# Shaping a minibinder to an arginine-rich face of RecX

The surface in question is a patch of helix and loop on the regulatory protein RecX. Arginines run along it, with a few acidic and hydrophobic residues in between, and a 71-residue minibinder is modelled lying across it. All structures and binding effects here are predictions, and experiments might tell a different story.

The target: MSTQEATPRDDAIRLLARRDYSRSELMSRLAARGHAPDDIASLLDALADEGLQSDARFAEQFVRSRLSRGQGAMKIRAELGARGVTDEVAREALEGEAPDWHRLACEALAKRFDSPGRDPRERAKRERFLASRGFDFEQVRHAMAHAWENTR

The starting binder: MSEAERRYREQRRRYEEFVASGGLAAAEASLDGDDDDESPPAQFVHFFRTFKAAFDAGNETLSFDLYRAEQ

Computed backbone of the complex, before any changes:
């Protein structure tokens, strides 16, 4: 049984074996474990070349997770950006998933509210909810018109 | 051939059989209502996806390193 301290590669592989990480997040995790920045940068380049670390794959899985939570594109792109994923990679992940934004907005709205609202104040609350979820104005307008007319 | 090398090859065969038999696909399907990527079932699925990718690419060094990470 080895008693030596884990290498940066060993630590990175233990993390990546459990889930995907963005390059930026993995760099932070390895720095927190005391690995030197230059060693980390070289390792992450090598792991990306091997395909073990991939911002593109991280973004794809992130997109699927957030879509299932009823989030729209604007929020998903902002959160990917916060994790160091470039806008180009985030856009490609969203395009590759090809979400039906109209259906998703309708589903998110109908899950939270059981009716379109009786007056302007209630309707505005529903619209703000969808906007906070990251749906754009056209998607919000569509969902307000259609969310409770779809039976399945 | 060392015993450690024999154990690795035996365990690798078992991983390959699990994937080839449809076990990975069934495990993936069980996650449909669950978005928590840190749950034990999600981590289990992720490990086998990662191992399958290394195996499909013929990257034996990575396959061995993944085995070691599980020990």
């Amino acid at each position: 049984m080895s008693t030596q301290e884990a290498t940066p590669r060993d630590d990175a592989i233990r993390l990546l074996a459990r889930r995907d990480y963005s390059r930026s997040e993995l760099m932070s995790r390895l720095a927190a474990r005391g690995h030197a920045p230059d060693d980390i940068a070289s390792l992450l380049d090598a792991l990306a070349d091997e395909g073990l670390q991939s911002d593109a794959r991280f973004a794809e899985q992130f997109v699927r997770s957030r879509l299932s939570r009823g989030q729209g594109a604007m929020k998903i792109r902002a959160e990917l950006g916060a994790r160091g994923v470039t806008d180009e990679v985030a856009r490609e992940a969203l395009e590759g998933e090809a979400p039906d934004w109209h259906r998703l907005a309708c589903e998110a709205l109908a899950k939270r509210f059981d009716s379109p609202g009786r007056d302007p104040r209630e309707r505005a609350k529903r619209e703000r909810f969808l906007a906070s979820r990251g749906f754009d104005f056209e998607q919000v307008r569509h969902a307000m018109a259609h969310a409770w007319e779809n039976t399945r | 051939m060392s015993e450690a090398e024999r154990r690795y090859r035996e365990q690798r065969r078992r991983y390959e059989e699990f994937v080839a038999s449809g076990g990975l696909a069934a495990a993936e399907a069980s996650l449909d209502g669950d978005d928590d990527d840190e749950s034990p079932p999600a981590q289990f699925v992720h490990f086998f996806r990662t191992f399958k990718a290394a195996f499909d690419a013929g990257n034996e060094t990575l396959s061995f390193d993944l085995y070691r990470a599980e020990q």

At the outset, the binder's helix 4 lies along RecX from Arg9 to Ala17. Helix 3 sets His46 against the stretch from Leu16 to Asp20, hydrogen-bonding to the backbone of Leu16, and an acidic binder loop meets the target's Arg19. Each variant is compared with the reference, meaning the best design so far. Swapped residues always belong to the binder.

## 1. What happens with Glu38 to Arg and Leu66 to Ile?

The pair gives a predicted loss. Glu38, in the acidic loop, forms a salt bridge with RecX's Arg19, whereas Arg38 rests against it with a like charge. In helix 4, Leu66 packs against the target's Ala17, but Ile66 only grazes the surface. Either change could outweigh a new hydrogen bond from the binder's Asn59 to RecX's Glu50.

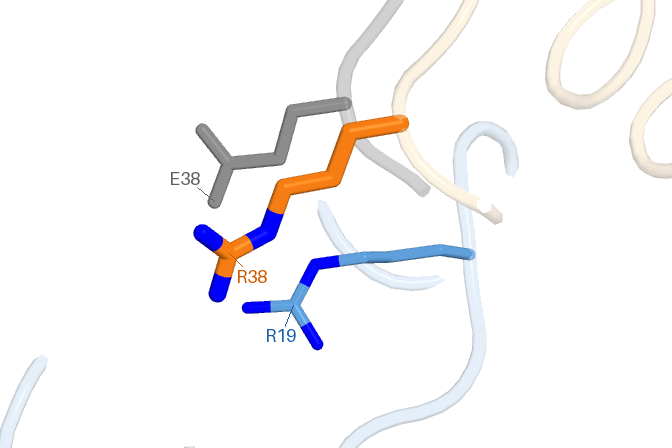
Glu38 to Arg beside RecX's Arg19, with the old side chain in gray, the new one in orange and the target in blue. Each close-up shows one of several predicted models, with close polar atoms joined by dashes; the description keeps to bonds found in a majority of the models.

## 2. How do Thr50 to Phe and Ala69 to Leu fare?

They are predicted to be strongly deleterious, and no reliable binding pose emerges. In the reference, Thr50 of helix 3 brushes the target's Leu16 and Leu52, while Ala69 of helix 4 sits against its Arg14. Both replacements are bulkier, so crowding at either site is plausible.

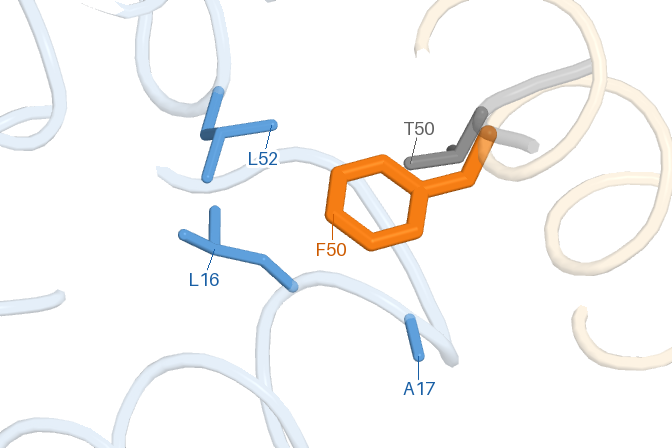
Thr50 to Phe with RecX's Leu16, Ala17 and Leu52.

## 3. What about Ala69 to Gly?

This swap brings a large predicted loss, with no dependable pose. Glycine lacks the methyl group that lies against RecX's Arg14, and it also favors helices less than alanine does. Either could matter.

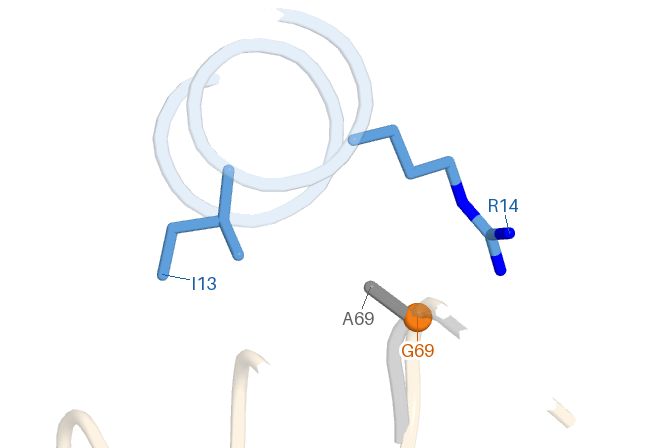
Ala69 to Gly, overlaid on the reference pose, with RecX's Ile13 and Arg14.

## 4. Where do Asn59 to Leu and Leu62 to Lys lead?

The variant is computed to be highly unfavorable and cannot be placed with confidence. Asn59, in a loop, lightly touches the target's Glu50. Leu62, in helix 4, skims its Arg9, Ile13, Glu50 and Leu52. Lysine may be unwelcome near an arginine and hydrophobic side chains, though losing the polar asparagine could also be responsible.

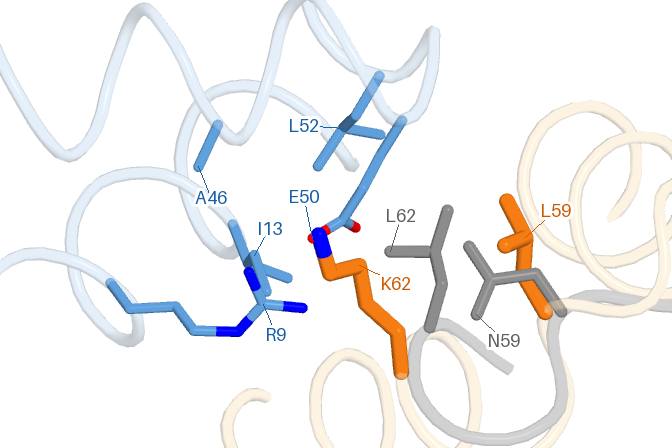
Asn59 to Leu and Leu62 to Lys, overlaid on the reference pose, near RecX's Arg9, Ile13, Glu50 and Leu52.

## 5. What comes of Thr50 to Met and Asp65 to Glu?

Together they yield a predicted gain, and this variant becomes the reference. Met50 packs against the target's Leu16 and Leu52, which threonine hardly reaches. In helix 4, Glu65 keeps the salt bridge that Asp65 makes with RecX's Arg9 and now also lies along that side chain. Packing of position 65 on the target's Ile13 and of Leu66 on its Ala17 slips away. The extra reach of both flexible side chains may help, but their contributions cannot be separated.

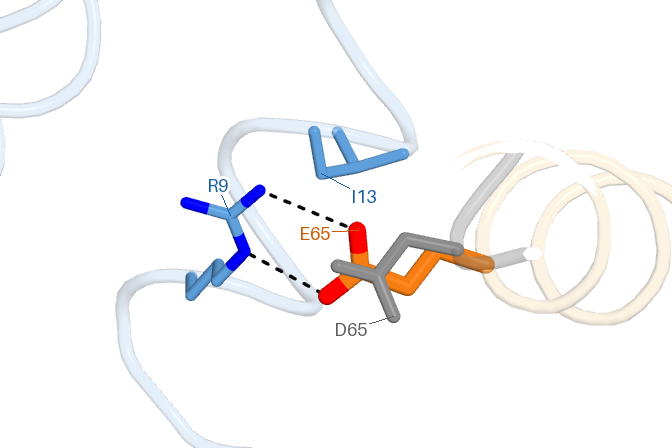
Asp65 to Glu with RecX's Arg9 and Ile13.

## 6. What do Glu65 to Tyr and Glu70 to Ala do?

They are expected to reduce affinity sharply, leaving the pose uncertain. Tyrosine cannot reproduce the salt bridge from Glu65 to the target's Arg9, while Glu70, further along helix 4, has no consistent target contact to lose. That makes position 65 the likelier cause, although both swaps remove negative charge.

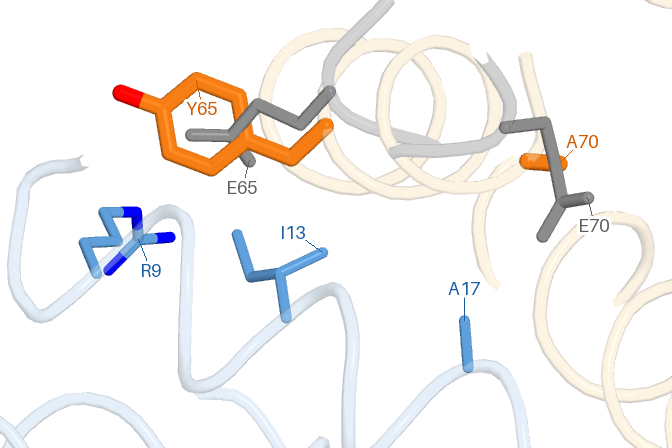
Glu65 to Tyr and Glu70 to Ala, shown with RecX's Arg9, Ile13 and Ala17.

## 7. Does Leu31 to Ala make a difference?

It does, with a large predicted loss and no trustworthy pose. Leu31 lies in a loop and makes no lasting contact with RecX, so the contacts offer no explanation. Perhaps the leucine supports the binder's own shape.

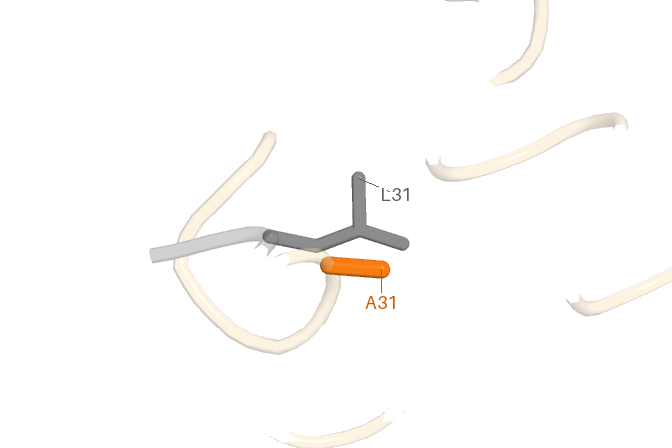
Leu31 to Ala, with no target residue close enough to be drawn.

## 8. How does Ala69 to Gly fare in the current reference?

It is again predicted to be strongly deleterious, and the pose is unresolved. Ala69 still sits against the target's Arg14, and having Met50 and Glu65 does not appear to make its methyl group dispensable.

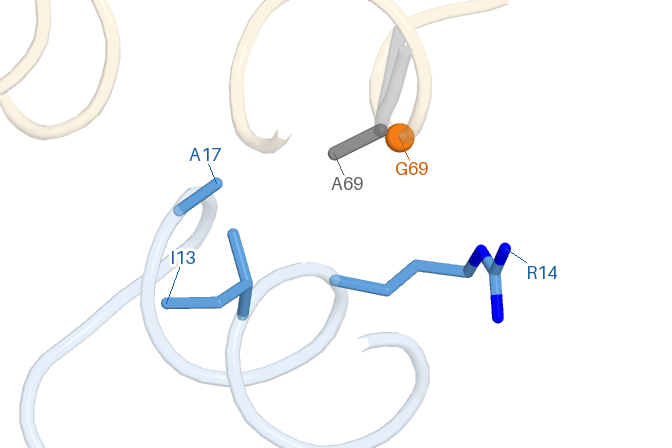
Ala69 to Gly, overlaid on the reference pose, with RecX's Ile13, Arg14 and Ala17.

## 9. What follows from Phe18 to Met and Gln43 to Arg?

The combination is predicted to be roughly neutral, so the reference stays. Position 18, in helix 1, has no steady target contact either way. In helix 3, Arg43 packs against RecX's Arg18 as glutamine does, but brings like charges together.

The binder also shifts. Leu31 and Asp32 gain backbone hydrogen bonds to the target's Ser65 and Arg69, and Met50 trades its contact with Leu16 for one with Arg57. Meanwhile Glu38 loses its salt bridge to RecX's Arg19, and Leu62 its packing on Leu52. These changes may simply cancel.

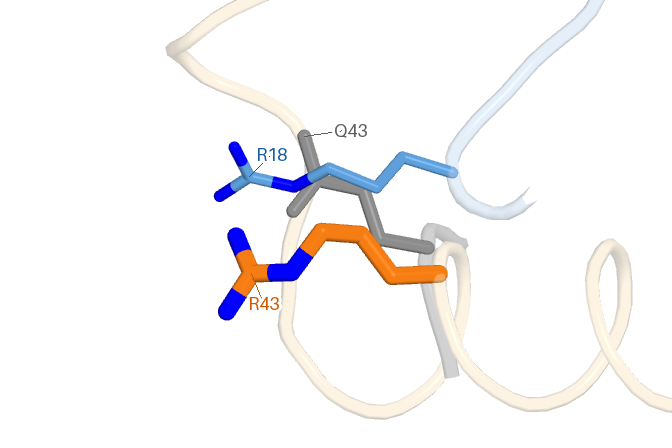
Gln43 to Arg beside RecX's Arg18.

## 10. What is the effect of Phe47 to Tyr and Arg68 to Glu?

A large loss is predicted. The backbone of Phe47, in helix 3, hydrogen-bonds to that of the target's Ala17, which Tyr47 only brushes. Arg68, in helix 4, pairs with RecX's Asp10, but Glu68 carries the same charge as that aspartate and finds no stable partner.

The pose moves, bringing Met50 onto the target's Ile13 and Ala17 and the binder's Arg49 near the like-charged Arg57. Glu38, Gln43 and Leu62 lose their holds. The charge reversal is a natural suspect, but it is not tested alone.

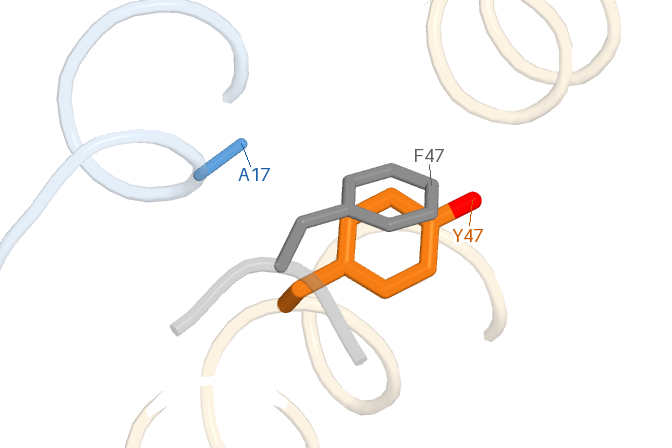
Phe47 to Tyr beside RecX's Ala17.

## 11. And Asp35 to Val with Phe47 to Asp?

This pair is computed to be very unfavorable, with no convincing pose. Asp35, in the acidic loop, has no regular target contact. Phe47 binds RecX's Ala17 through its backbone, which aspartate could do in principle, so its ring may help hold helix 3 in position. The loop swap could contribute too.

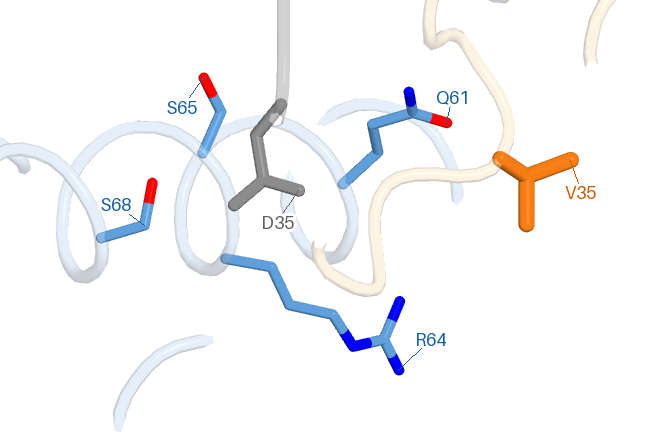
Asp35 to Val, overlaid on the reference pose, near RecX's Gln61, Arg64, Ser65 and Ser68.

## 12. What does Glu65 to Gln change?

On its own, it is expected to reduce affinity greatly. Glutamine is nearly the same size as glutamate and still hydrogen-bonds to the target's Arg9, but the salt bridge and close packing are gone. Negative charge seems to be what counts here, consistent with the results for aspartate and tyrosine.

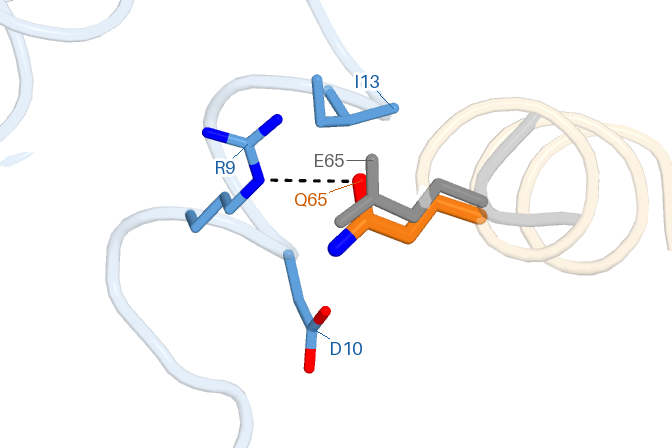
Glu65 to Gln with RecX's Arg9, Asp10 and Ile13.

## 13. How do Arg68 to Gln and Ala69 to Ser turn out?

The result is a steep predicted loss, without a reliable pose. Glutamine cannot form Arg68's salt bridge with the target's Asp10, and serine adds a hydroxyl where alanine fits against its Arg14. Either swap might be enough.

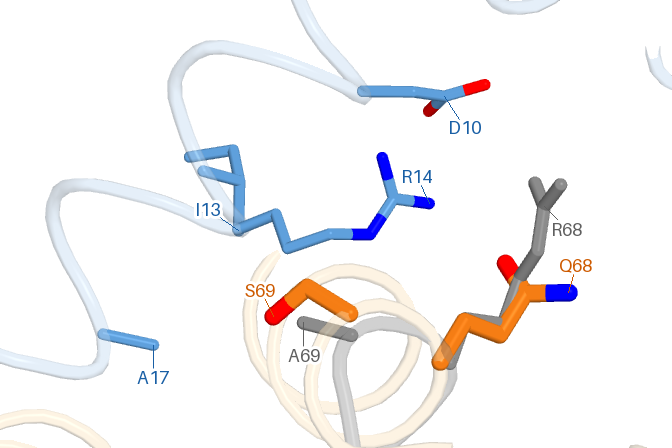
Arg68 to Gln and Ala69 to Ser, overlaid on the reference pose, with RecX's Asp10, Ile13, Arg14 and Ala17.

## 14. What happens with Ala69 to Glu?

The swap is predicted to be severely deleterious, and no clear pose is found. An acid next to RecX's Arg14 looks attractive on paper, but alanine already touches that residue, and there may be no room for more. Taken with the glycine, serine and leucine variants, this suggests a snug site suited to a small, helix-favoring side chain.

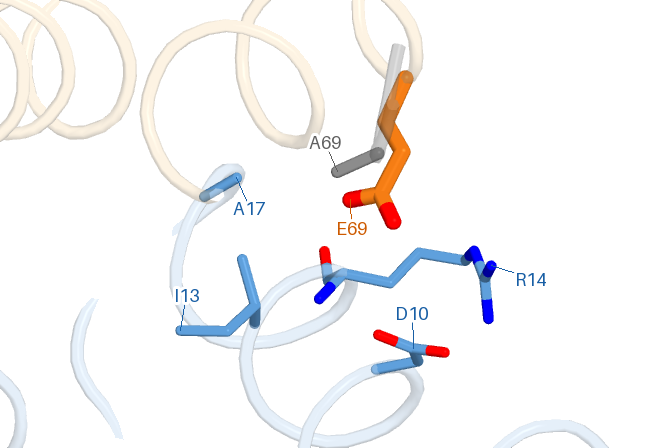
Ala69 to Glu, overlaid on the reference pose, with RecX's Asp10, Ile13, Arg14 and Ala17.

## 15. What do Asp36 to Ile and Glu38 to Lys bring?

They bring a predicted loss, despite new contacts. Asp36 only grazes the target's Arg69, whereas Ile36 packs against its Phe58 and Gln61. Lys38 rests on RecX's Arg19 and hydrogen-bonds to Gln61, leaving the binder's Asp37 to take over the salt bridge. Glu65 and Leu66 also settle onto the target's Ile13. Making the loop less negative beside so many arginines probably costs more than this packing returns.

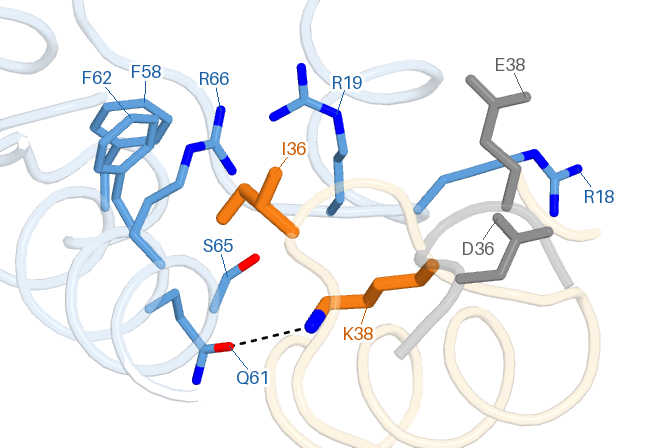
Asp36 to Ile and Glu38 to Lys, with the old binder overlaid on the new pose, near RecX's Arg19, Phe58 and Gln61.

## 16. Does Asp37 to Gly matter?

Yes, it is computed to be unfavorable. Both residues only skim the target's Arg18, Arg19 and Gln61, so local contacts say little. Elsewhere, Asp36 gains a salt bridge to RecX's Arg69, Glu65 meets Ile13 and Met50 meets Arg57, while Met50 and Leu62 come off the target's Leu16 and Leu52. Lost charge or a floppier loop might underlie the result.

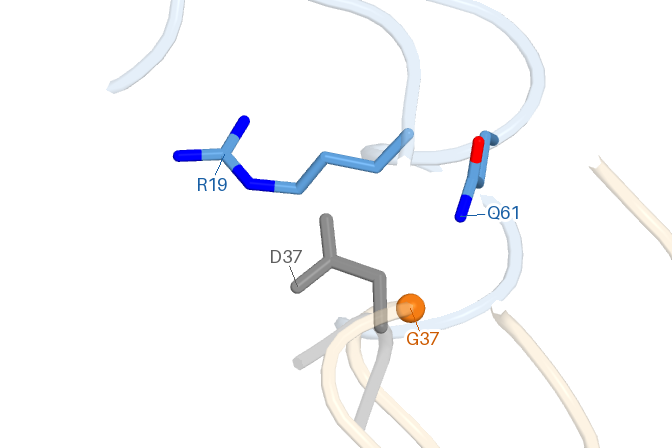
Asp37 to Gly with RecX's Arg19 and Gln61.

## 17. How about Glu38 to Trp and Leu66 to Tyr?

These swaps are expected to reduce affinity substantially, and the pose becomes unreliable. Tryptophan forfeits Glu38's salt bridge with the target's Arg19. Tyrosine puts a large ring where Leu66 lightly touches RecX's Ile13 and Ala17. Missing charge and added bulk are both plausible causes.

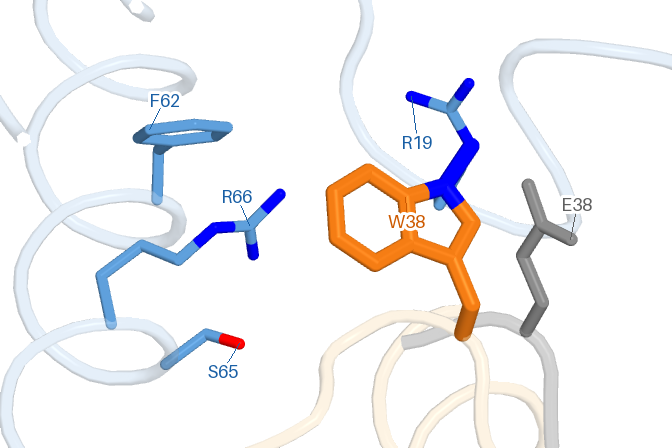
Glu38 to Trp with RecX's Arg19, Phe62, Ser65 and Arg66.

## 18. What comes of Asp37 to Glu?

This swap is expected to enhance affinity, and it is carried forward. Where aspartate only skims the surface, Glu37 packs against RecX's Arg19 and forms salt bridges with its Arg66 and Arg83. The binder's Asp36 also pairs with the target's Arg69, and Glu65 packs against Ile13. One extra methylene apparently delivers the same charge to partners that aspartate cannot reach.

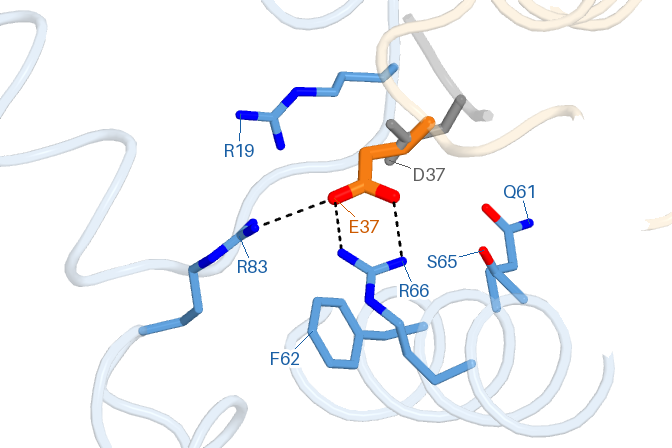
Asp37 to Glu with RecX's Arg19, Arg66 and Arg83 among its neighbors.

## What RecX wants from a binder

The best design combines Asp37 to Glu, Thr50 to Met and Asp65 to Glu. It has a confidently modelled interface and a large predicted gain over the start.

Its sequence: MSEAERRYREQRRRYEEFVASGGLAAAEASLDGDDDEESPPAQFVHFFRMFKAAFDAGNETLSFELYRAEQ

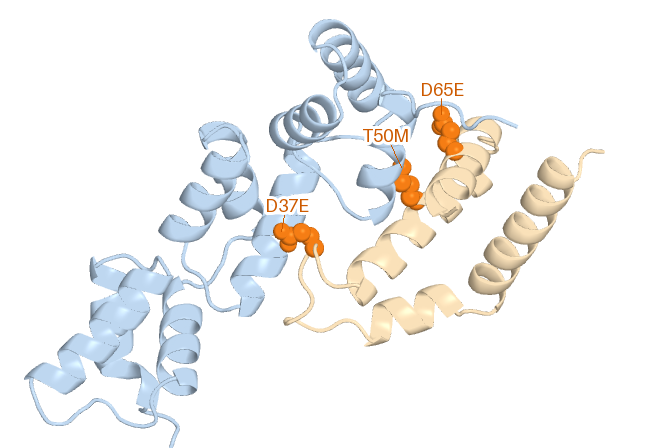
The final complex, with RecX in pale blue, the binder in pale orange and the side chains that differ from the start as orange spheres.

The predictions favor acids that can reach RecX's arginines. Glu37 engages Arg66 and Arg83, and Glu65 engages Arg9, with single swaps supporting both positions. The binder's Asp36 and Glu38 add salt bridges to the target's Arg69 and Arg19. Opposite RecX's Asp10, the preferred charge appears to be positive, supplied by Arg68.

Between these charges, the models favor a close fit of modest side chains: the binder's Met50 on the target's Leu16, Leu62 on Leu52 and especially Ala69 on Arg14. In helix 3, Gln43 lies against RecX's Arg18, while His46 and Phe47 hydrogen-bond to the target's backbone at Leu16 and Ala17.

The predictions argue against neutralizing Glu65, stripping acids from the loop, or replacing Ala69 or Leu31, even though that leucine has no steady target contact. Variants that alter Phe47 or Arg68, or put aromatic rings at positions 50 or 66, also fare poorly in the models, though always alongside another swap.